The target was the ribonucleoside-diphosphate reductase alpha chain/ribonucleoside-triphosphate reductase from Alkalibacterium, possibly just one domain of the protein. Enzymes of this family make the building blocks of DNA.

Target sequence: MTGVGFKATKKTLRNLTDIRTNTTLLHSEYKPVPVEKRLENTKVVKMENGYAKIYVGDSKEGWVESLAEYLNLLTKVENEDIHTIKISYNSVRPEGERLKTFGGTASGPAPLQEMFAGIDNVLKNKVDPYLDPIETDDKGYGSVRPVHILDIGNLIGANVVVGGKRIF

The site was a largely helical surface, and the binder was a 67-residue miniprotein with three helices.

Starting design: SREYTEEDELVFILAVIFLKRIGNGEKLSDEEVEEIKEMAEFAEKNGLEGIAAFLKAMLEYYEKLQQ

In silico complex, binder last:
Amino acid sequence: MTGVGFKATKKTLRNLTDIRTNTTLLHSEYKPVPVEKRLENTKVVKMENGYAKIYVGDSKEGWVESLAEYLNLLTKVENEDIHTIKISYNSVRPEGERLKTFGGTASGPAPLQEMFAGIDNVLKNKVDPYLDPIETDDKGYGSVRPVHILDIGNLIGANVVVGGKRIF
Amino acid sequence: SREYTEEDELVFILAVIFLKRIGNGEKLSDEEVEEIKEMAEFAEKNGLEGIAAFLKAMLEYYEKLQQ
């Protein structure tokens, strides 16, 4: 397989955006809800005093939504007042639960929690602080470079399938 | 440890960029949707199982938003 020509992709690459690096990421303690109360889709609740909470949905779409919403909280101007993001995994099915029909078992929320923690580390210059640090402006926006986006992409790829178990 | 080609790295980078654009509510062109499909196929053929699964899930999410 030769290198592929991602023609429209090169235009997209030039649309890199600044990402806030000054928010606190918190993970709620995992206390799984009953099956009938599990959210299928991710829900975001913006609270008073600059808090936002992401409730991860228990589905492929829900997991993608949780990451998309996390990035929205860090990139959209309307979210600049959010200083703390808390992620709840209580709707995510626990590790070992049978997946539908194929006999596989669920990974539980740990890989997703590790993915978000890893992304936060990239944004806080904890991955390679000496070579290409993100420089953060007075408003908290970091000048994210392709190497940082690559690190985020690798975390996504590494945490979707872990040890033969799937997040989704 | 695995050594990634330039094309592998571009797939990882573009997956994140497309996710951000989709989550921001952007509508993708037919060409861009096809490109995401090609990225997933490339990733699958090159043993990048996790990012291939992610790209497929992202496209399903996008298509659901268009309904």

On the target, Leu67, Leu71, Ile149, Leu150, Ile152 and Ile156 offered a hydrophobic patch, with polar residues such as Glu61, Glu65 and Asn72 nearby. Each mutant was compared with the parent sequence, meaning the best design up to that point. All structures and binding effects described here were predicted by computer, not measured in a laboratory.

The first mutant had alanine in place of Phe12 and valine in place of Met39. Phe12 had rested against the target's Leu150, Gly153 and Asn154, and Met39 against its Phe6. Predicted binding was greatly reduced, and the binder could not be placed reliably. Both mutations removed hydrophobic bulk from the interface, so either could have been responsible.

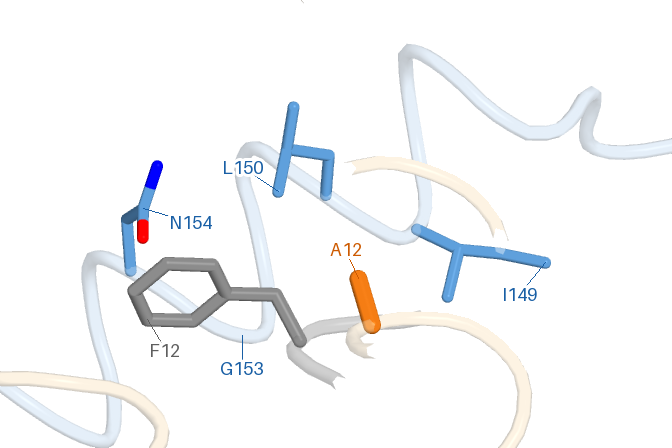
Alanine in place of Phe12 near the target's Ile149, Leu150, Gly153 and Asn154, with the old side chain gray, the new one orange and target residues blue. Dashes in these pictures mark polar contacts in a single prediction; the text counts only contacts that most of the models share.

Next came phenylalanine in place of Glu7, which had only grazed the target's Gly3 and Val4. This mutant came out far behind in the prediction, with no dependable bound structure. Such light original contacts did not explain so large a loss.

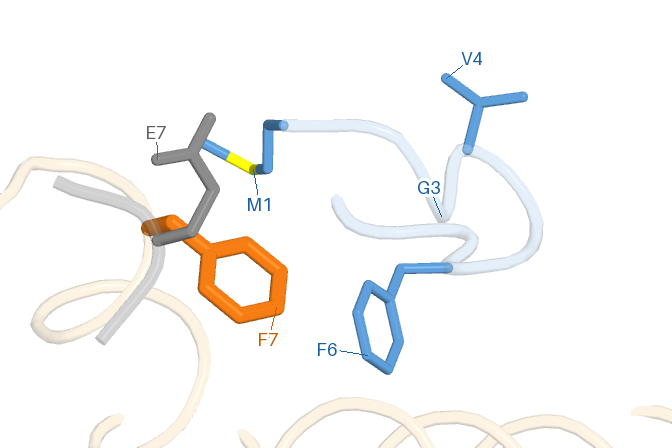
Phenylalanine in place of Glu7, with the target's Met1, Gly3, Val4 and Phe6.

Aspartate in place of Phe18 was paired with arginine in place of Lys20. Phe18 had brushed the target's Thr9, while Lys20 lay against its Thr17 and Thr75. The pair was computed to be highly unfavorable and left the binding position uncertain. Swapping an aromatic ring for a charge may have disturbed the binder's fold, but the two effects could not be separated.

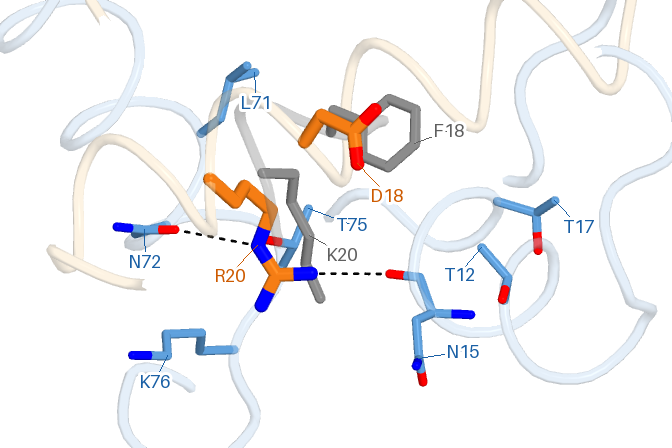
Aspartate in place of Phe18 and arginine in place of Lys20, with target residues including Thr12, Thr17, Leu71 and Thr75.

The binder's Val16 sat against the target's Ile149 and Ile152. Threonine in place of Val16 was predicted to diminish binding, and no trustworthy arrangement emerged. Threonine has nearly the same shape as valine but trades a methyl for a hydroxyl, which probably lacked a hydrogen-bonding partner among the isoleucines.

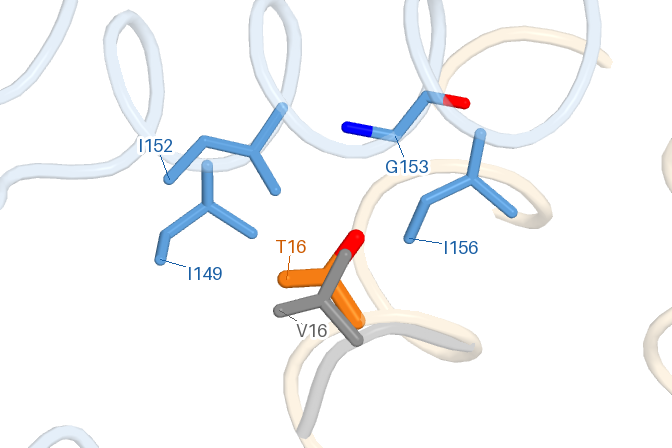
Threonine in place of Val16, with the target's Ile149, Ile152, Gly153 and Ile156.

Another mutant combined serine in place of Glu7 with isoleucine in place of Phe54. Glu7 had only skimmed the target's Gly3 and Val4, whereas Phe54 pressed against its Leu67 and Ile156. The mutant ranked far worse and could not be positioned with confidence. Losing the ring was a plausible cause, though this pair alone could not establish that.

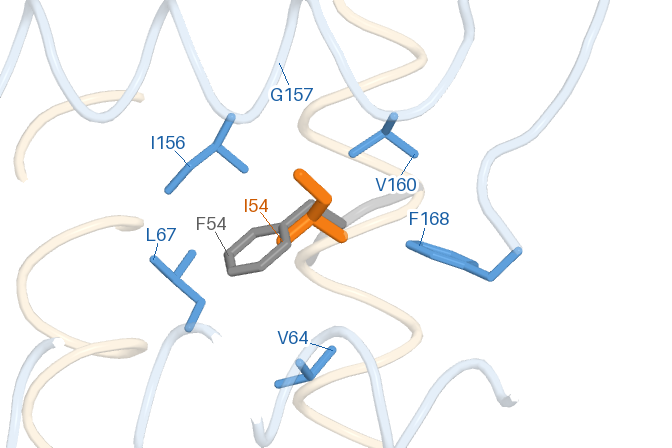
Isoleucine in place of Phe54, with the mutant overlaid on the parent's pose near the target's Val64, Leu67, Ile156 and Phe168.

Tyrosine in place of Phe42 came together with lysine in place of Glu60. Phe42 had made faint contact with the target's Thr2, and Glu60 sat close to the similarly charged Glu61 of the target. Predicted binding was improved, and both mutations entered the parent sequence. The binder's new Lys60 formed a salt bridge with Glu61, while Tyr42 made no lasting target contact. Turning repulsion into attraction was the likelier explanation, although neither mutation was tested alone.

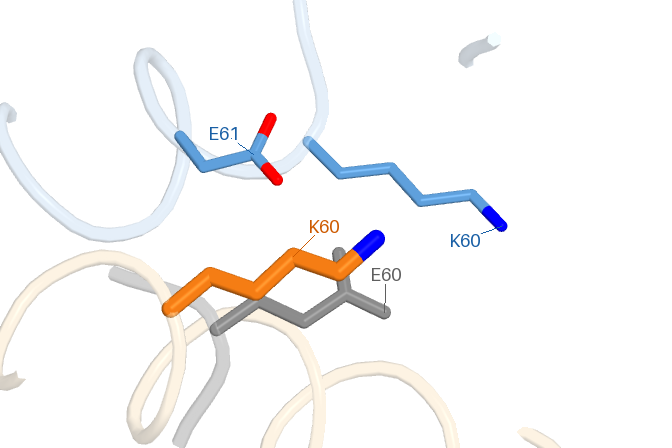
Lysine in place of the binder's Glu60, with the target's Lys60 and Glu61.

Leucine then went in place of Glu35, a second-helix residue that touched the target's Ala8. The mutation was computed to be unfavorable. Leu35 found no consistent partner, and the binder's Ile17 lost contact with the target's Leu13. Extra hydrophobicity apparently offered little where the side chain did not settle against the target.

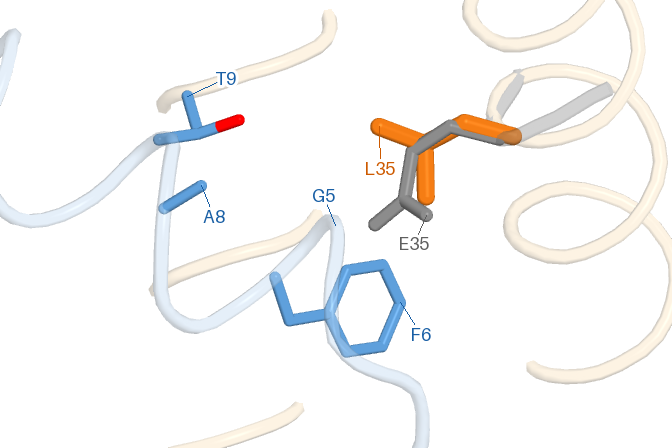
Leucine in place of Glu35, with the target's Gly5, Phe6, Ala8 and Thr9.

The next mutation was arginine in place of the binder's Lys64, which only just reached the target's Asn41 and Glu61. It came out ahead in the prediction and was kept. Arg64 formed salt bridges with the target's Glu61 and Glu65, and elsewhere the binder's Asn24 gained a hydrogen bond to the target's Asn72. The charge was the same, so arginine's longer reach and broader charged group probably made the difference.

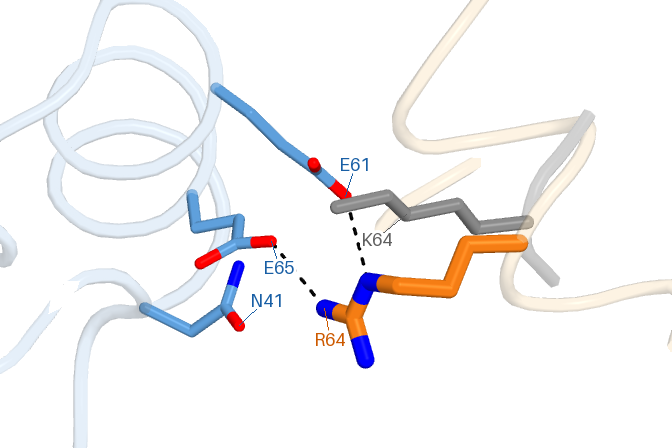
Arginine in place of Lys64, with the target's Asn41, Glu61 and Glu65.

Aspartate was tried in place of Tyr42, which by then lightly touched the target's Phe6. This was predicted to diminish binding sharply. Asp42 held no stable target contact, the binder's Val11 left Phe6, and its Asn24 lost hydrogen bonds to the target's Asn72 and Thr75. These scattered losses suggested that the ring helped support the binder's shape.

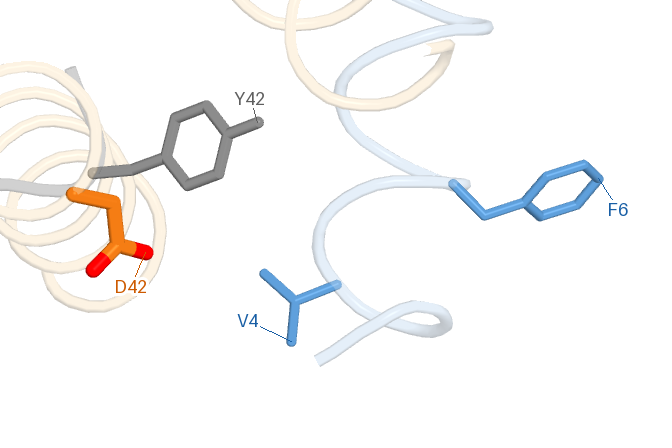
Aspartate in place of Tyr42, with the target's Val4 and Phe6.

The binder's Glu9 leaned on the target's Leu150. With phenylalanine in place of Glu9, the design ranked much worse. The ring still touched Leu150, but the binder's Asn24 lost its hydrogen bond to the target's Asn72, and its Glu35 parted from the target's Ala8. The bulkier residue may have shifted the binder, though the local contact gave no clear explanation.

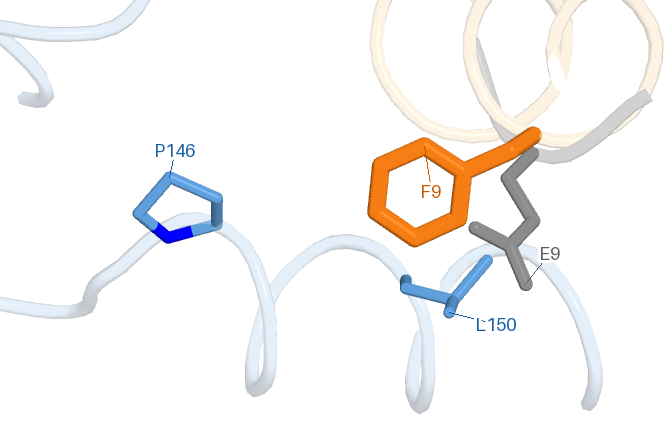
Phenylalanine in place of Glu9, with the target's Pro146 and Leu150.

Isoleucine in place of Phe54 returned as a single mutation. In this parent, the ring nestled among the target's Trp63, Val64, Leu67 and Ile156. Predicted binding was severely reduced, with no reliable placement of the binder. The mutation was therefore damaging by itself, presumably because a smaller, branched side chain could not fill the space that the flat ring occupied.

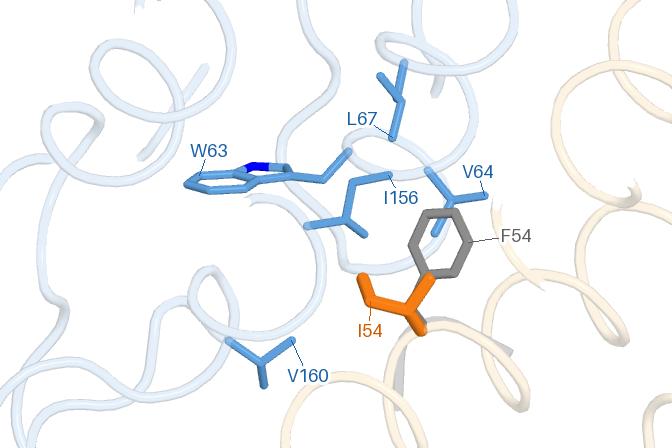
Isoleucine in place of Phe54, with the target's Trp63, Val64, Leu67, Ile156 and Val160.

Tyrosine in place of Glu31 altered a residue that formed a salt bridge with the target's Lys7. The mutant came out behind in the prediction. Tyr31 made no persistent contact, so the design seemed to have given up a charge pair without gaining any packing from the ring.

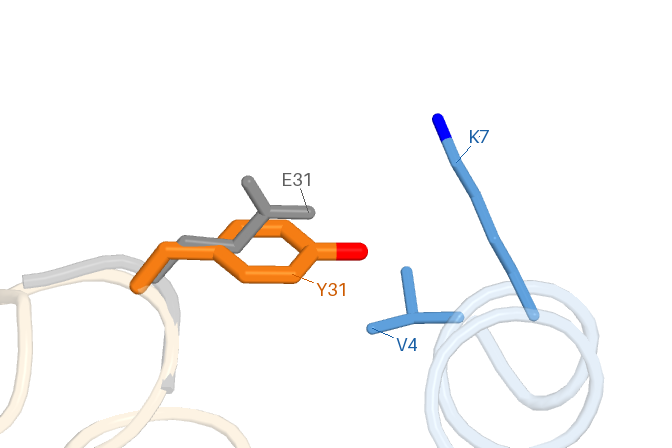
Tyrosine in place of Glu31, with the target's Val4 and Lys7.

Then came isoleucine in place of Lys20, which lay against the target's Thr75. It was predicted to boost binding substantially and joined the parent sequence. Ile20 kept the Thr75 contact and also reached the target's Leu71. A nonpolar side chain likely suited this leucine-lined spot better than a charged one. That reading also fitted the earlier mutant with arginine here, though its second mutation clouded the comparison.

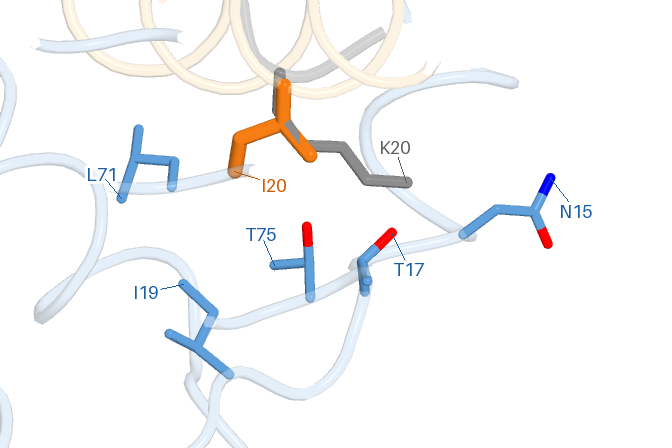
Isoleucine in place of Lys20, with the target's Thr17, Ile19, Leu71 and Thr75.

Methionine was put in place of Ile51, a neighbor of the target's Ile156. The change was computed to be favorable and was carried forward. Met51 touched both Ile156 and Gly157, while the binder's Glu49 and Ala53 gained contacts with the target's Arg166 and Phe168, respectively. A flexible, unbranched chain may have fitted better over the glycine, letting the third helix sit closer.

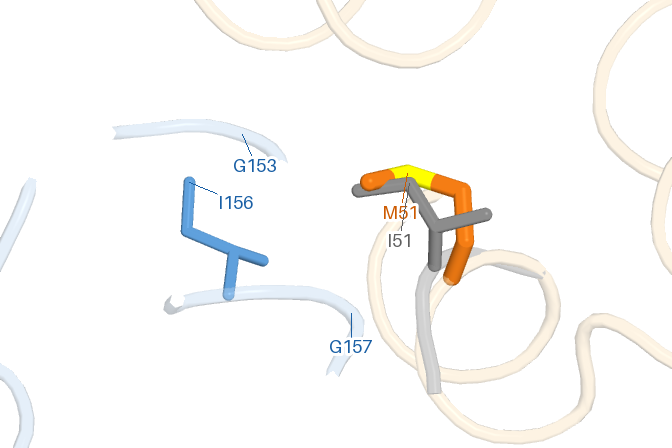
Methionine in place of Ile51, with the target's Gly153, Ile156 and Gly157.

The binder's Asn24 hydrogen-bonded to the target's Asn72 and Thr75 and touched its Lys76. Tyrosine in place of Asn24 ranked worse. The new residue lay against Thr75 and Lys76 and bonded to the backbone of Thr75, but the link to Asn72 was gone. The compact amide appeared to match this polar patch better.

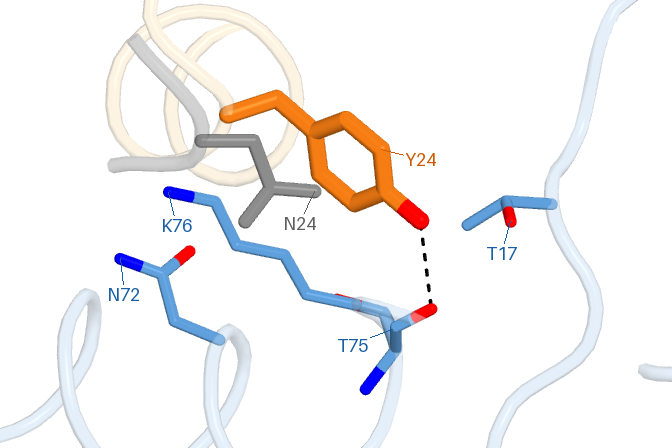
Tyrosine in place of Asn24, with the target's Thr17, Asn72, Thr75 and Lys76.

Serine went in place of Leu48, a loop residue in marginal contact with the target's Asn159. Predicted binding was reduced. Ser48 did not stay in touch with the target, the binder's Glu49 lost its salt bridge to the target's Arg166, and its Ala53 left the target's Phe168. The leucine may have steadied the start of the third helix.

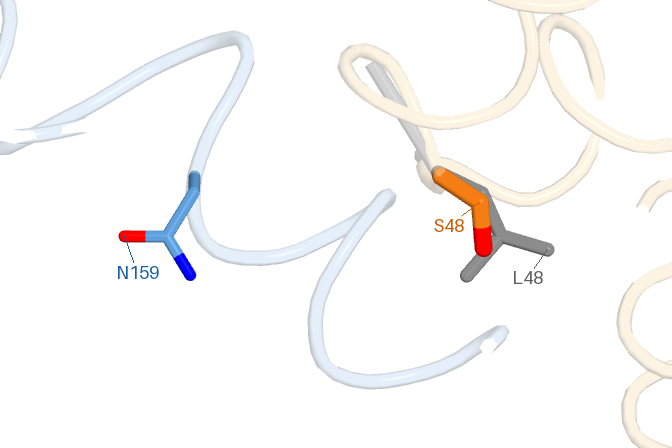
Serine in place of Leu48, with the target's Asn159.

Aspartate in place of Met58 changed a side chain that rested on the target's Val64. The prediction put this mutant far behind. Asp58 scarcely reached Val64, and the salt bridge between the binder's Glu49 and the target's Arg166 disappeared. A short, charged residue was probably a poor substitute on this nonpolar surface.

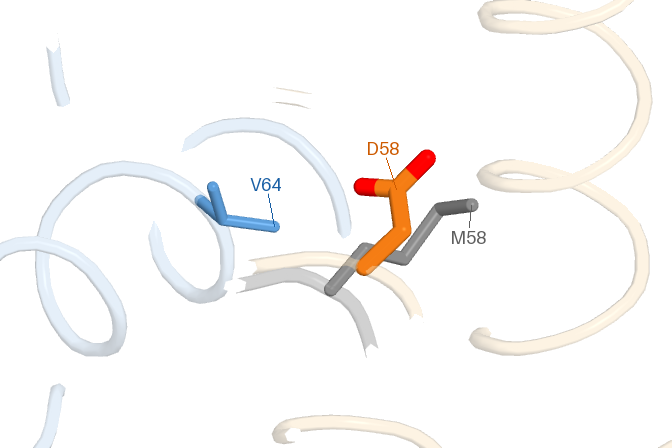
Aspartate in place of Met58, with the target's Val64.

The best design overall was the mutant that introduced Met51, which also carried Ile20, Tyr42, Lys60 and Arg64. It ranked far better than the starting design, and its interface was predicted with confidence.

Final design: SREYTEEDELVFILAVIFLIRIGNGEKLSDEEVEEIKEMAEYAEKNGLEGMAAFLKAMLKYYERLQQ

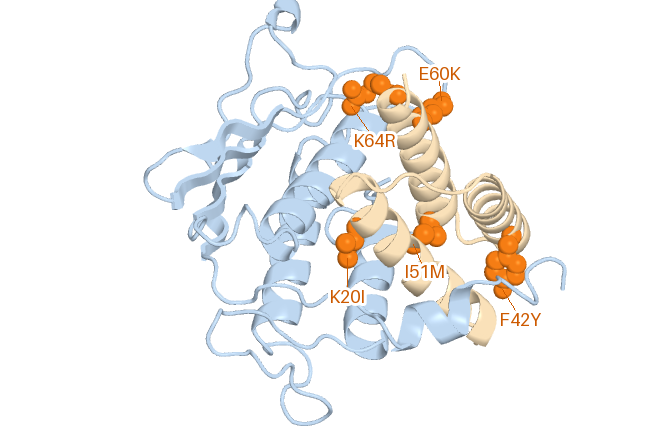
The final complex, with the target pale blue, the binder pale orange and side chains that differ from the start shown as orange spheres.

For this target, the predictions favored a closely fitted hydrophobic center supplied by the binder's first and third helices. That meant an aromatic Phe54 against the target's Val64 and Ile156, a nonpolar Val16 against Ile149 and Ile152, isoleucine at position 20 against Leu71, and methionines at 51 and 58 over Gly157 and Val64, respectively. The binder's Phe12 also lay in this center, though it was never mutated alone.

Around the center, the predictions favored matched polar groups. Arginine at binder position 64, and probably lysine at 60, suited the target's Glu61 and Glu65. The binder's Asn24 supplied hydrogen bonds to Asn72 and Thr75, and its Glu49 paired with Arg166.

The changes to avoid, by the same predictions, were shrinking Phe54, making Val16 or Met58 polar, and putting aromatic or greasy side chains in place of the binder's glutamates at 7, 9, 31 and 35. Small polar replacements for Tyr42 and Leu48 were also disfavored, even though those residues hardly met the target.